The target is RsfS, a ribosomal silencing factor from Bacillota. Its site combines strand, helix and loop surfaces, with hydrophobic and acidic side chains. The binder is an antibody Fv. All structures and binding outcomes here come from computation rather than measurement.

Target: MEKILDLILEAVDNKHGKDTVHIALTDAFTDHFIITTGNSPAQTQAIADEVERVMGKENIYVEQREGYREGSWILLDFGNIILHVFLPEQRQYYSLEKLWQ

Starting design: VH: DVQLQESGPSLVKPSQTLSLTCSVTGDTSGLFAWSWIRKFPGNRLEYMGYVFLEILSRYNPSLKSRISITRDTSKNQYYLDLNSVTTEDTATYYCANGNLVYWGQGTLVTVSA VL: DIVLTQSPATLSVTPGNSVSLSCRASQSVESKLHWYQQKSHESPRLLIKAASTRLSGIPSRFSGSGSGTDFTLSINSVETEDFGMYFCQQNYNGQVTFGGGTKLEIK

The two are predicted to dock like this:
Amino acid sequence: MEKILDLILEAVDNKHGKDTVHIALTDAFTDHFIITTGNSPAQTQAIADEVERVMGKENIYVEQREGYREGSWILLDFGNIILHVFLPEQRQYYSLEKLWQ
Amino acid sequence: DVQLQESGPSLVKPSQTLSLTCSVTGDTSGLFAWSWIRKFPGNRLEYMGYVFLEILSRYNPSLKSRISITRDTSKNQYYLDLNSVTTEDTATYYCANGNLVYWGQGTLVTVSA
Amino acid sequence: DIVLTQSPATLSVTPGNSVSLSCRASQSVESKLHWYQQKSHESPRLLIKAASTRLSGIPSRFSGSGSGTDFTLSINSVETEDFGMYFCQQNYNGQVTFGGGTKLEIK
């Protein structure tokens, strides 16, 4: 698990994701959130593409993908890990870091 | 601080769709996922699935493609649709938040001809 | 699927005595095991989360222990309001299952 999380974080960093956080969830519907920010829909799509590419090398495939075409909030659901790639305004609006306070 | 209340029919005929609403009141800050759970006769609990905000739903594989859980944030409501019901779907249905801390009071749904 | 087996199915106790309820998982759930109380005509009430963390407002006579596959809910000096059903629930790897329950009843 830690190897997979590190691969995702490296992929995000390789595509210049900003303000990246990892939240471990202990009593929720999934185990991990990774949240990052891109400056444009093209960059959010590029971050998502790189994460999917890296995860695919580990034979881990996205189960559900939301928001890719719009690029304002892309969600990649890998089951026990959910990646969120936001534009800045959408990240501020939803503030998912406060999910379990 | 949060109250959940189930509403919908108490009797549904076999092969029909069971549709329930959960109305949420109170302070939902930091609550992003909303679940449905059912309790069969004999006290067996089954987690049915959740919706995260309005964009992501995940379901118990035992319910396959029969289930849909959706949310309308503007109304503070979320919904359960269970298609093609049989008498085996007779249960008390509960809505709850994602970490199963806040629960509705439950509503008994009977599936009978 | 991760199966949670609760034992005993029914536990009869005189108020004032202490009891332990067992929950066994078919595979390790780490500490992602939670305990609920459900009284007649009420919804489930979360008592203990993450194996051992008691929620605010839950009396200190309730405690949880265990990790991996073997978990215990302990009730020290059972009170009359404690009678009812007790369920364990796990959420390991994004899957949620419940145990079959233990009925705690007056002896």
């Amino acid at each position: 698990m830690e190897k997979i999380l590190d691969l995702i974080l490296e992929a995000v960093d390789n595509k210049h994701g900003k303000d990246t956080v990892h939240i471990a969830l202990t009593d929720a519907f999934t185990d991990h959130f990774i949240i990052t920010t891109g400056n444009s829909p093209a960059q959010t799509q590029a971050i998502a593409d790189e994460v999917e590419r890296v995860m695919g090398k580990e034979n881990i495939y996205v189960e559900q993908r939301e928001g890719y075409r719009e690029g304002s909030w892309i969600l990649l659901d890998f089951g026990n890990i959910i990646l969120h790639v936001f534009l800045p305004e959408q990240r501020q609006y939803y503030s998912l870091e406060k999910l379990w306070q | 601080d949060v109250q959940l209340q189930e509403s919908g029919p108490s009797l549904v005929k076999p092969s029909q769709t069971l549709s329930l609403t959960c109305s949420v009141t109170g302070d939902t800050s930091g609550l992003f996922a909303w679940s449905w759970i059912r309790k069969f006769p004999g006290n067996r609990l089954e987690y049915m699935g959740y919706v995260f905000l309005e964009i992501l739903s995940r379901y118990n594989p035992s319910l396959k493609s029969r289930i849909s859980i959706t949310r309308d944030t503007s109304k503070n409501q979320y919904y359960l649709d269970l298609n093609s019901v049989t008498t085996e779907d007779t249960a008390t249905y509960y809505c709850a938040n994602g970490n199963l801390v806040y629960w509705g009071q439950g509503t008994l749904v009977t599936v009978s001809a | 699927d991760i199966v949670l087996t609760q034992s005993p199915a029914t536990l009869s106790v005189t108020p004032g005595n202490s009891v332990s309820l067992s929950c066994r998982a078919s595979q390790s759930v780490e500490s992602k095991l939670h305990w609920y109380q459900q009284k007649s005509h009420e919804s489930p009430r979360l008592l203990i989360k993450a194996a051992s963390t008691r929620l605010s407002g839950i009396p200190s006579r309730f405690s949880g222990s265990g990790s991996g596959t073997d978990f215990t809910l302990s009730i020290n000096s059972v009170e009359t309001e404690d009678f009812g059903m007790y369920f364990c629930q796990q959420n390991y790897n994004g899957q949620v299952t419940f145990g079959g329950g233990t009925k705690l009843e007056i002896k």

Numbering runs sequentially along each chain. Binder residues are marked heavy or light, and all others belong to the target. The parent is the best design so far.

Design 1. Heavy Ile55 packs against the target's Trp73 and Leu75. Is the heavy p.Ile55Tyr variant a poorer binder than the parent?

Result: Yes, it is predicted to be poorer, and the parent stays. No reliable pose emerges, so contacts cannot explain the loss. A broad, rigid ring may fit badly here.

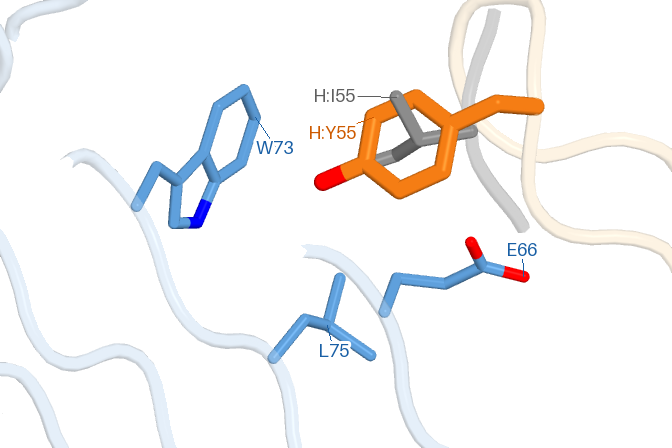
Heavy p.Ile55Tyr beside Glu66, Trp73 and Leu75, with the old side chain gray, the new one orange and target residues blue. These views use one predicted model apiece and draw its polar contacts as dashes; only those that persist from model to model count as bonds in the text.

Design 2. Heavy Phe52 sits among Phe29, Phe33, Trp73, Leu75, His84 and Leu96. Is the heavy p.Phe52Leu variant a stronger binder than the parent?

Result: No, it is predicted to be far weaker and is dropped. Its placement is uncertain, but leucine probably cannot fill this aromatic-rich pocket as a flat ring does.

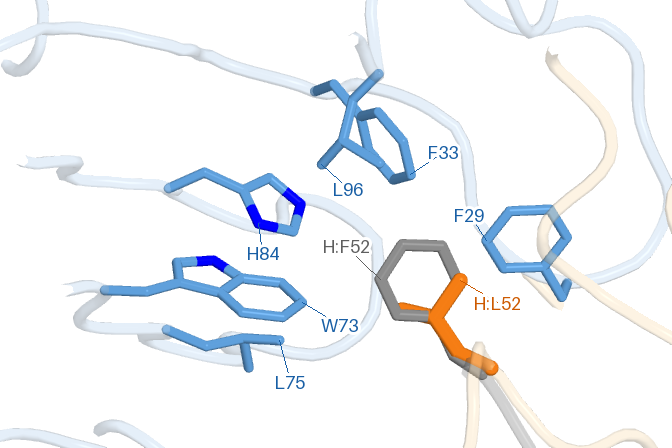
Heavy p.Phe52Leu among target Phe29, Phe33, Trp73, Leu75, His84 and Leu96.

Design 3. The parent still has heavy Ile55 against Trp73 and Leu75. What does heavy p.Ile55Lys do to the strength of the complex?

Result: It strengthens the modelled complex, and this design becomes the parent. Lysine keeps both contacts, reaches Glu66 and hydrogen-bonds to the Trp73 backbone. Heavy Arg58 also gains a bond to the Gly79 backbone. Unlike tyrosine, a slender, flexible chain can probably cover the hydrophobic surface while bringing a positive charge near Glu66.

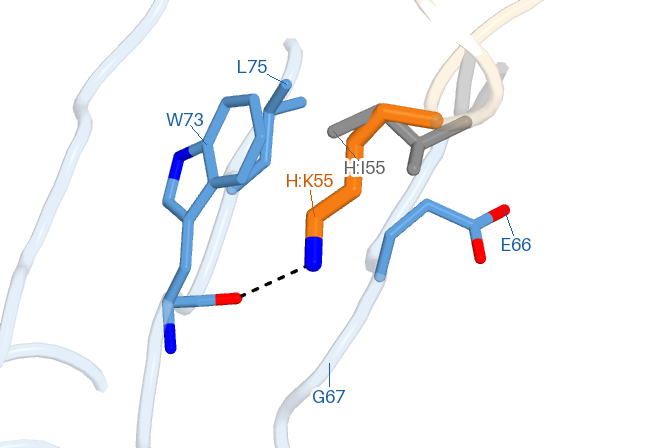
Heavy p.Ile55Lys with target Glu66, Gly67, Trp73 and Leu75.

Design 4. Heavy Phe52 fills its pocket, while light Tyr92 only grazes Asp31. Does heavy p.Phe52Met / light p.Tyr92Phe leave binding increased, decreased or unchanged?

Result: Predicted binding is greatly decreased, and neither replacement is kept. There is no dependable pose to inspect. Given the leucine result, losing the ring at heavy 52 is the likelier cause, though the two changes are not separated.

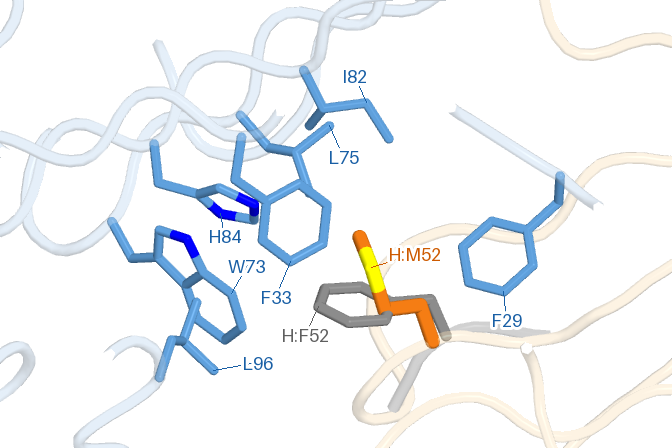
Heavy p.Phe52Met in the target pocket that includes Phe29, Phe33, Trp73 and His84.

Design 5. Heavy Leu56 rests on Gln64, Leu75 and Asp77. Could you check whether heavy p.Leu56Glu gives the target a stronger partner than the parent?

Result: No, a much weaker one is predicted, so the leucine stays. The pose is unresolved. Glutamate would plausibly give up hydrophobic packing on Leu75 and be repelled by Asp77.

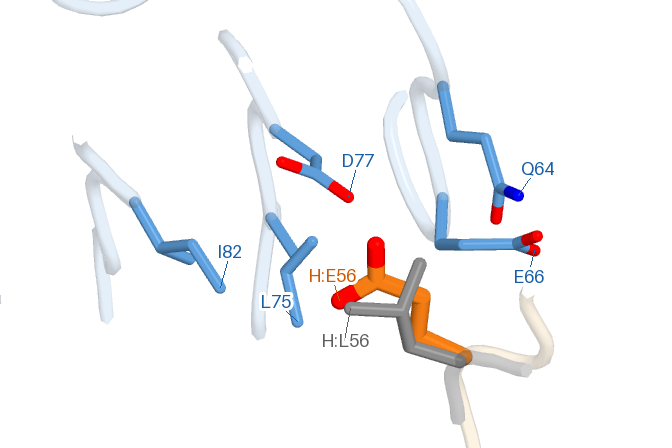
Heavy p.Leu56Glu near target Gln64, Glu66, Leu75, Asp77 and Ile82.

Design 6. Light Lys32 forms a salt bridge with Asp31 and a hydrogen bond to the Leu25 backbone. Does the light p.Lys32Leu variant hold the target more tightly?

Result: Seemingly not; its modelled grip loosens, and it is set aside. Leucine touches Thr26 but makes neither polar interaction, which suggests that this acidic loop prefers a positive partner.

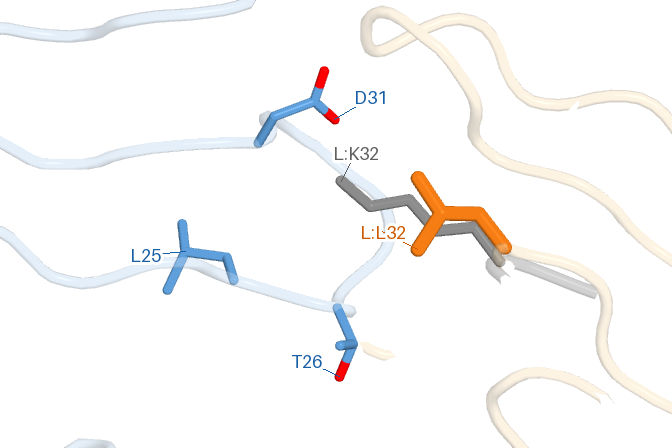
Light p.Lys32Leu with target Leu25, Thr26 and Asp31.

Design 7. The ring of heavy Phe52 reaches from Phe29 and Phe33 to Trp73 and Leu96. Is the heavy p.Phe52Tyr variant a poorer binder than the parent?

Result: Yes, far poorer in the prediction, so phenylalanine remains. Tyrosine hydrogen-bonds to His84 and touches Ile82, but loses Trp73 and Leu96. Heavy Leu53 leaves Tyr94, and heavy Lys55 and heavy Arg58 lose their bonds to the Trp73 and Gly79 backbones. Accommodating the hydroxyl seems to shift the loop, costing more than one new bond repays.

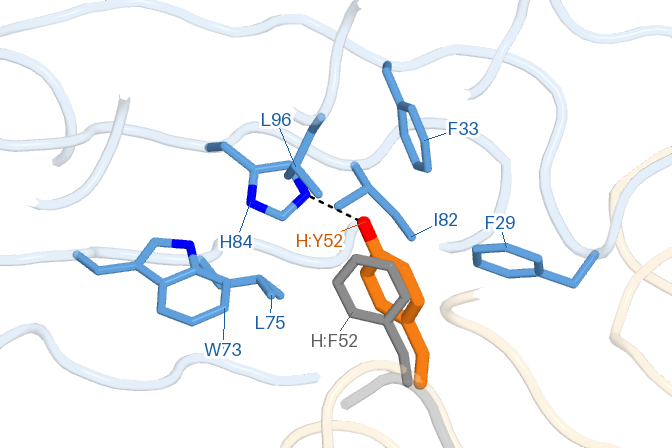
Heavy p.Phe52Tyr with target residues including Trp73, Ile82, His84 and Leu96.

Design 8. Heavy Ala33 and heavy Tyr50 both touch Phe29. Is the heavy p.Ala33Met/p.Tyr50Leu variant a stronger binder than the parent?

Result: No, it is predicted to be about equivalent, and the parent stays. Both new residues contact Phe29, and methionine reaches Trp100. Heavy Leu56 and heavy Arg58 also close in on Phe29, the arginine bonding to its backbone. The extra contacts bring no clear gain, although opposing effects could be cancelling.

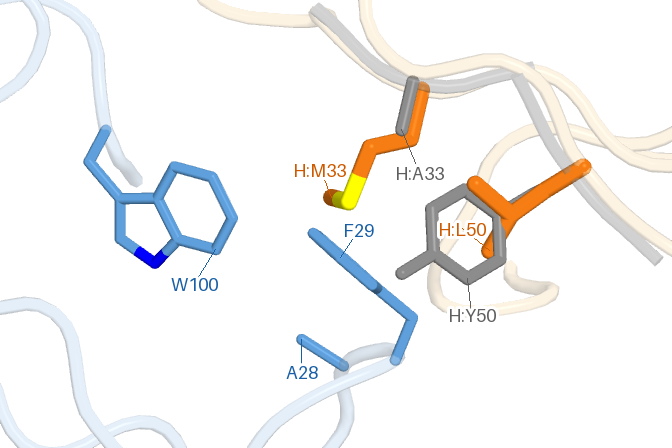
Heavy p.Ala33Met/p.Tyr50Leu with target Ala28, Phe29 and Trp100.

Design 9. Heavy Tyr50 lies against Phe29. What does heavy p.Tyr50Phe do to the strength of the complex?

Result: It is predicted to strengthen it, giving a new parent. The ring still packs on Phe29, and heavy Arg58 gains a hydrogen bond to that residue's backbone. Removing the hydroxyl may let the arginine settle there, as it also does alongside leucine in design 8.

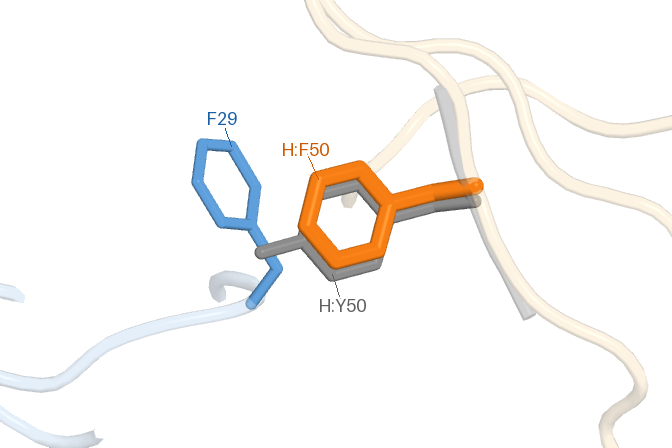
Heavy p.Tyr50Phe beside target Phe29.

Design 10. Heavy Phe32 contacts Leu96 and Leu99, and the backbone of heavy Ser57 bonds to Gln64. Is binding increased, decreased or unchanged with heavy p.Phe32Trp/p.Ser57Arg?

Result: Computed binding is decreased, and the pair is dropped. Tryptophan keeps Leu99 but loses Leu96, arginine preserves the backbone bond, and light Asn91 loses contact with Asp27. The larger ring may lack room in these surroundings, but either replacement could be responsible.

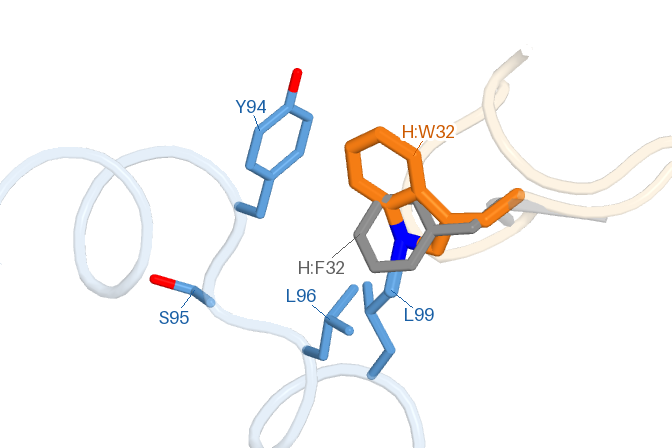
Heavy p.Phe32Trp near target Tyr94, Ser95, Leu96 and Leu99.

Design 11. Heavy Phe50 touches Phe29, and heavy Leu56 spans Gln64, Leu75 and Asp77. Does heavy p.Phe50Leu/p.Leu56Val give the target a stronger partner than the parent?

Result: No, the predicted partner is far weaker and is not kept. Heavy Leu50 retains Phe29, but valine reaches only Leu75. Heavy Phe52 also loses Leu96, and light Asn91 loses Asp27. Valine's shorter reach is the likelier problem, though it is not tested alone.

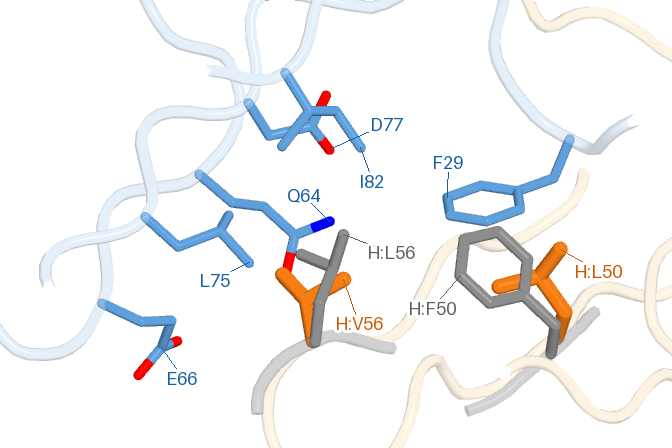
Heavy p.Phe50Leu/p.Leu56Val with target residues including Phe29, Gln64, Leu75 and Asp77.

Design 12. Heavy Phe32 lies on Leu96 and Leu99, next to heavy Ala33 on Phe29. Does the heavy p.Phe32Trp/p.Ala33Gly variant hold the target more tightly?

Result: Seemingly yes; its modelled grip tightens, and both replacements pass into the parent. Tryptophan now packs on Ala28, Phe29 and Trp100 and hydrogen-bonds to the Asp27 backbone, while glycine makes no lasting contact. Heavy Leu56 gains Phe29, heavy Leu53 loses Tyr94, and light Asn91 loses Thr26 and Asp27. Glycine may open space that the tryptophan lacks in design 10, so the credit belongs to the pair.

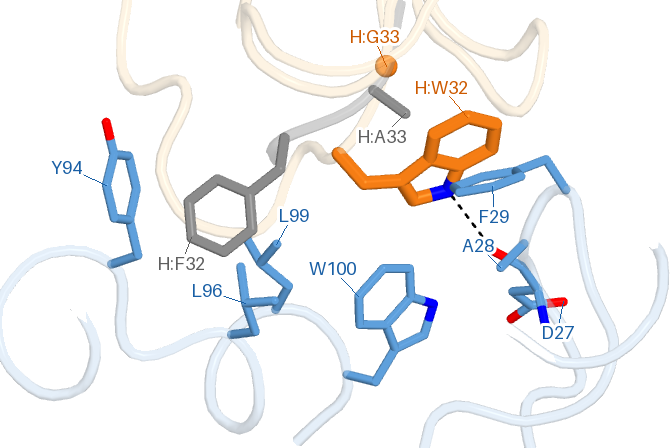
Heavy p.Phe32Trp/p.Ala33Gly with target residues including Asp27, Ala28, Phe29 and Trp100.

Design 13. Heavy Phe50 still rests on Phe29. Is the heavy p.Phe50Leu variant a poorer binder than the parent?

Result: No, it is predicted to be about equivalent, and phenylalanine is retained. Leucine keeps the Phe29 contact. Among the shifts elsewhere, heavy Trp32 gains Leu99 and heavy Glu54 loses its hydrogen bond to Tyr94. A nonpolar side chain apparently suffices here, which adds to the suspicion of valine in design 11.

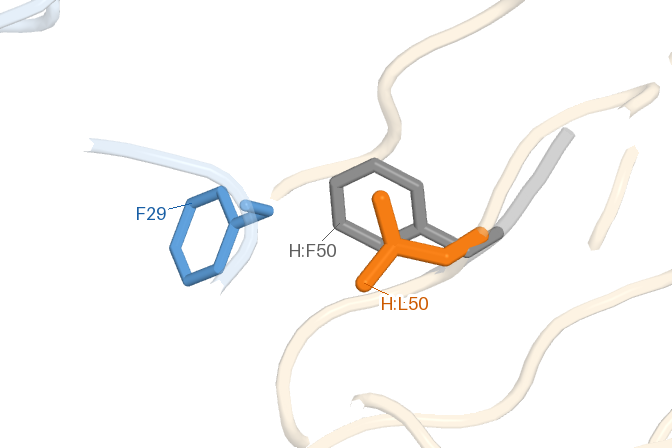
Heavy p.Phe50Leu beside target Phe29.

Design 14. Heavy Leu53 packs against Trp73 and Leu99, while light Asn91 just brushes Ala28. Is the heavy p.Leu53Gly / light p.Asn91Val variant a stronger binder than the parent?

Result: No, it is predicted to be far weaker and is dropped. Glycine loses both contacts, and the bond from heavy Glu54 to Tyr94 disappears. Valine picks up Phe29, and light Lys32 adds packing on Asp31. Lost hydrophobic cover and a floppier loop are plausible causes, but valine may contribute too.

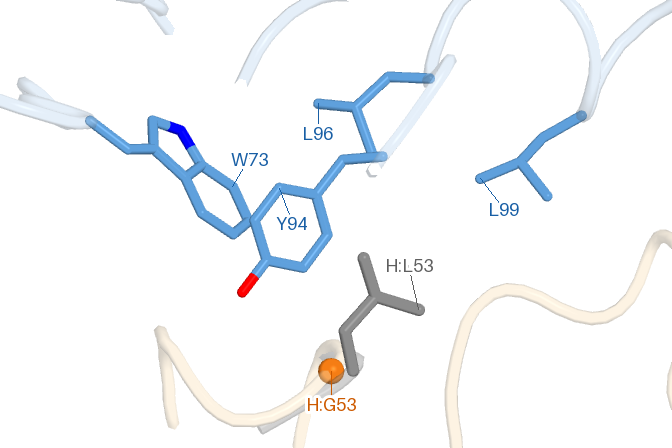
Heavy p.Leu53Gly near target Trp73, Tyr94, Leu96 and Leu99.

Design 15. Light Lys32 pairs with Asp31. What does light p.Lys32Arg do to the strength of the complex?

Result: Nothing notable in the prediction, so lysine stays. Arginine preserves the salt bridge. Together with design 6, this suggests that the charge matters more than which residue carries it.

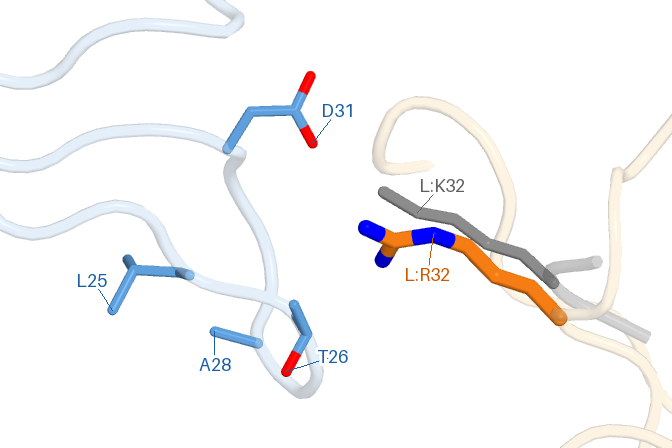
Light p.Lys32Arg with target Leu25, Thr26, Ala28 and Asp31.

The best overall is design 12, which carries heavy p.Phe32Trp/p.Ala33Gly/p.Tyr50Phe/p.Ile55Lys. It is predicted to bind far better than the start, with a confidently modelled interface.

Final design: VH: DVQLQESGPSLVKPSQTLSLTCSVTGDTSGLWGWSWIRKFPGNRLEYMGFVFLEKLSRYNPSLKSRISITRDTSKNQYYLDLNSVTTEDTATYYCANGNLVYWGQGTLVTVSA VL: DIVLTQSPATLSVTPGNSVSLSCRASQSVESKLHWYQQKSHESPRLLIKAASTRLSGIPSRFSGSGSGTDFTLSINSVETEDFGMYFCQQNYNGQVTFGGGTKLEIK

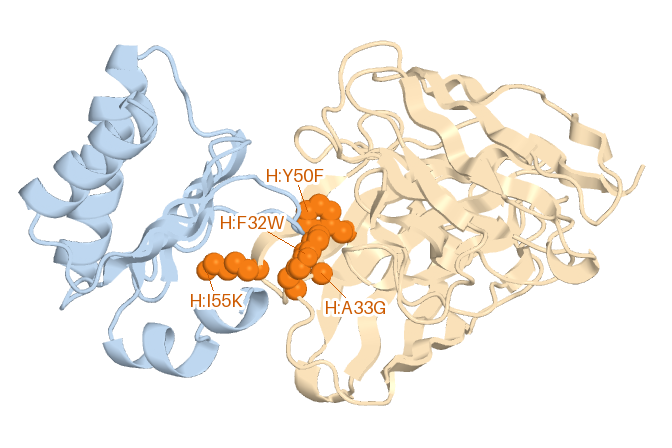
The final complex, with the target pale blue, the binder pale orange and side chains that differ from the start as orange spheres.

For this target, the predictions favor a hydrophobic core supplied mainly by the heavy chain's CDR-H2 loop. Heavy 52 needs phenylalanine in the pocket lined by Phe29, Phe33, Trp73 and Leu75, with leucines best retained at heavy 53 and 56. Against Phe29, heavy 50 suits phenylalanine or leucine, and tryptophan at heavy 32 is favored when paired with glycine at heavy 33.

Around that core, they favor positive side chains facing the target's acids: lysine at heavy 55 near Glu66, and lysine or arginine at light 32 for Asp31. Heavy Arg58 and light Lys49 also form modelled salt bridges, to Asp77 and Asp27, but are never varied. The changes to avoid are removing the ring or adding a hydroxyl at heavy 52, tyrosine at heavy 55, an acid at heavy 56, losing the charge at light 32 and, less certainly, shortening heavy 53 or 56.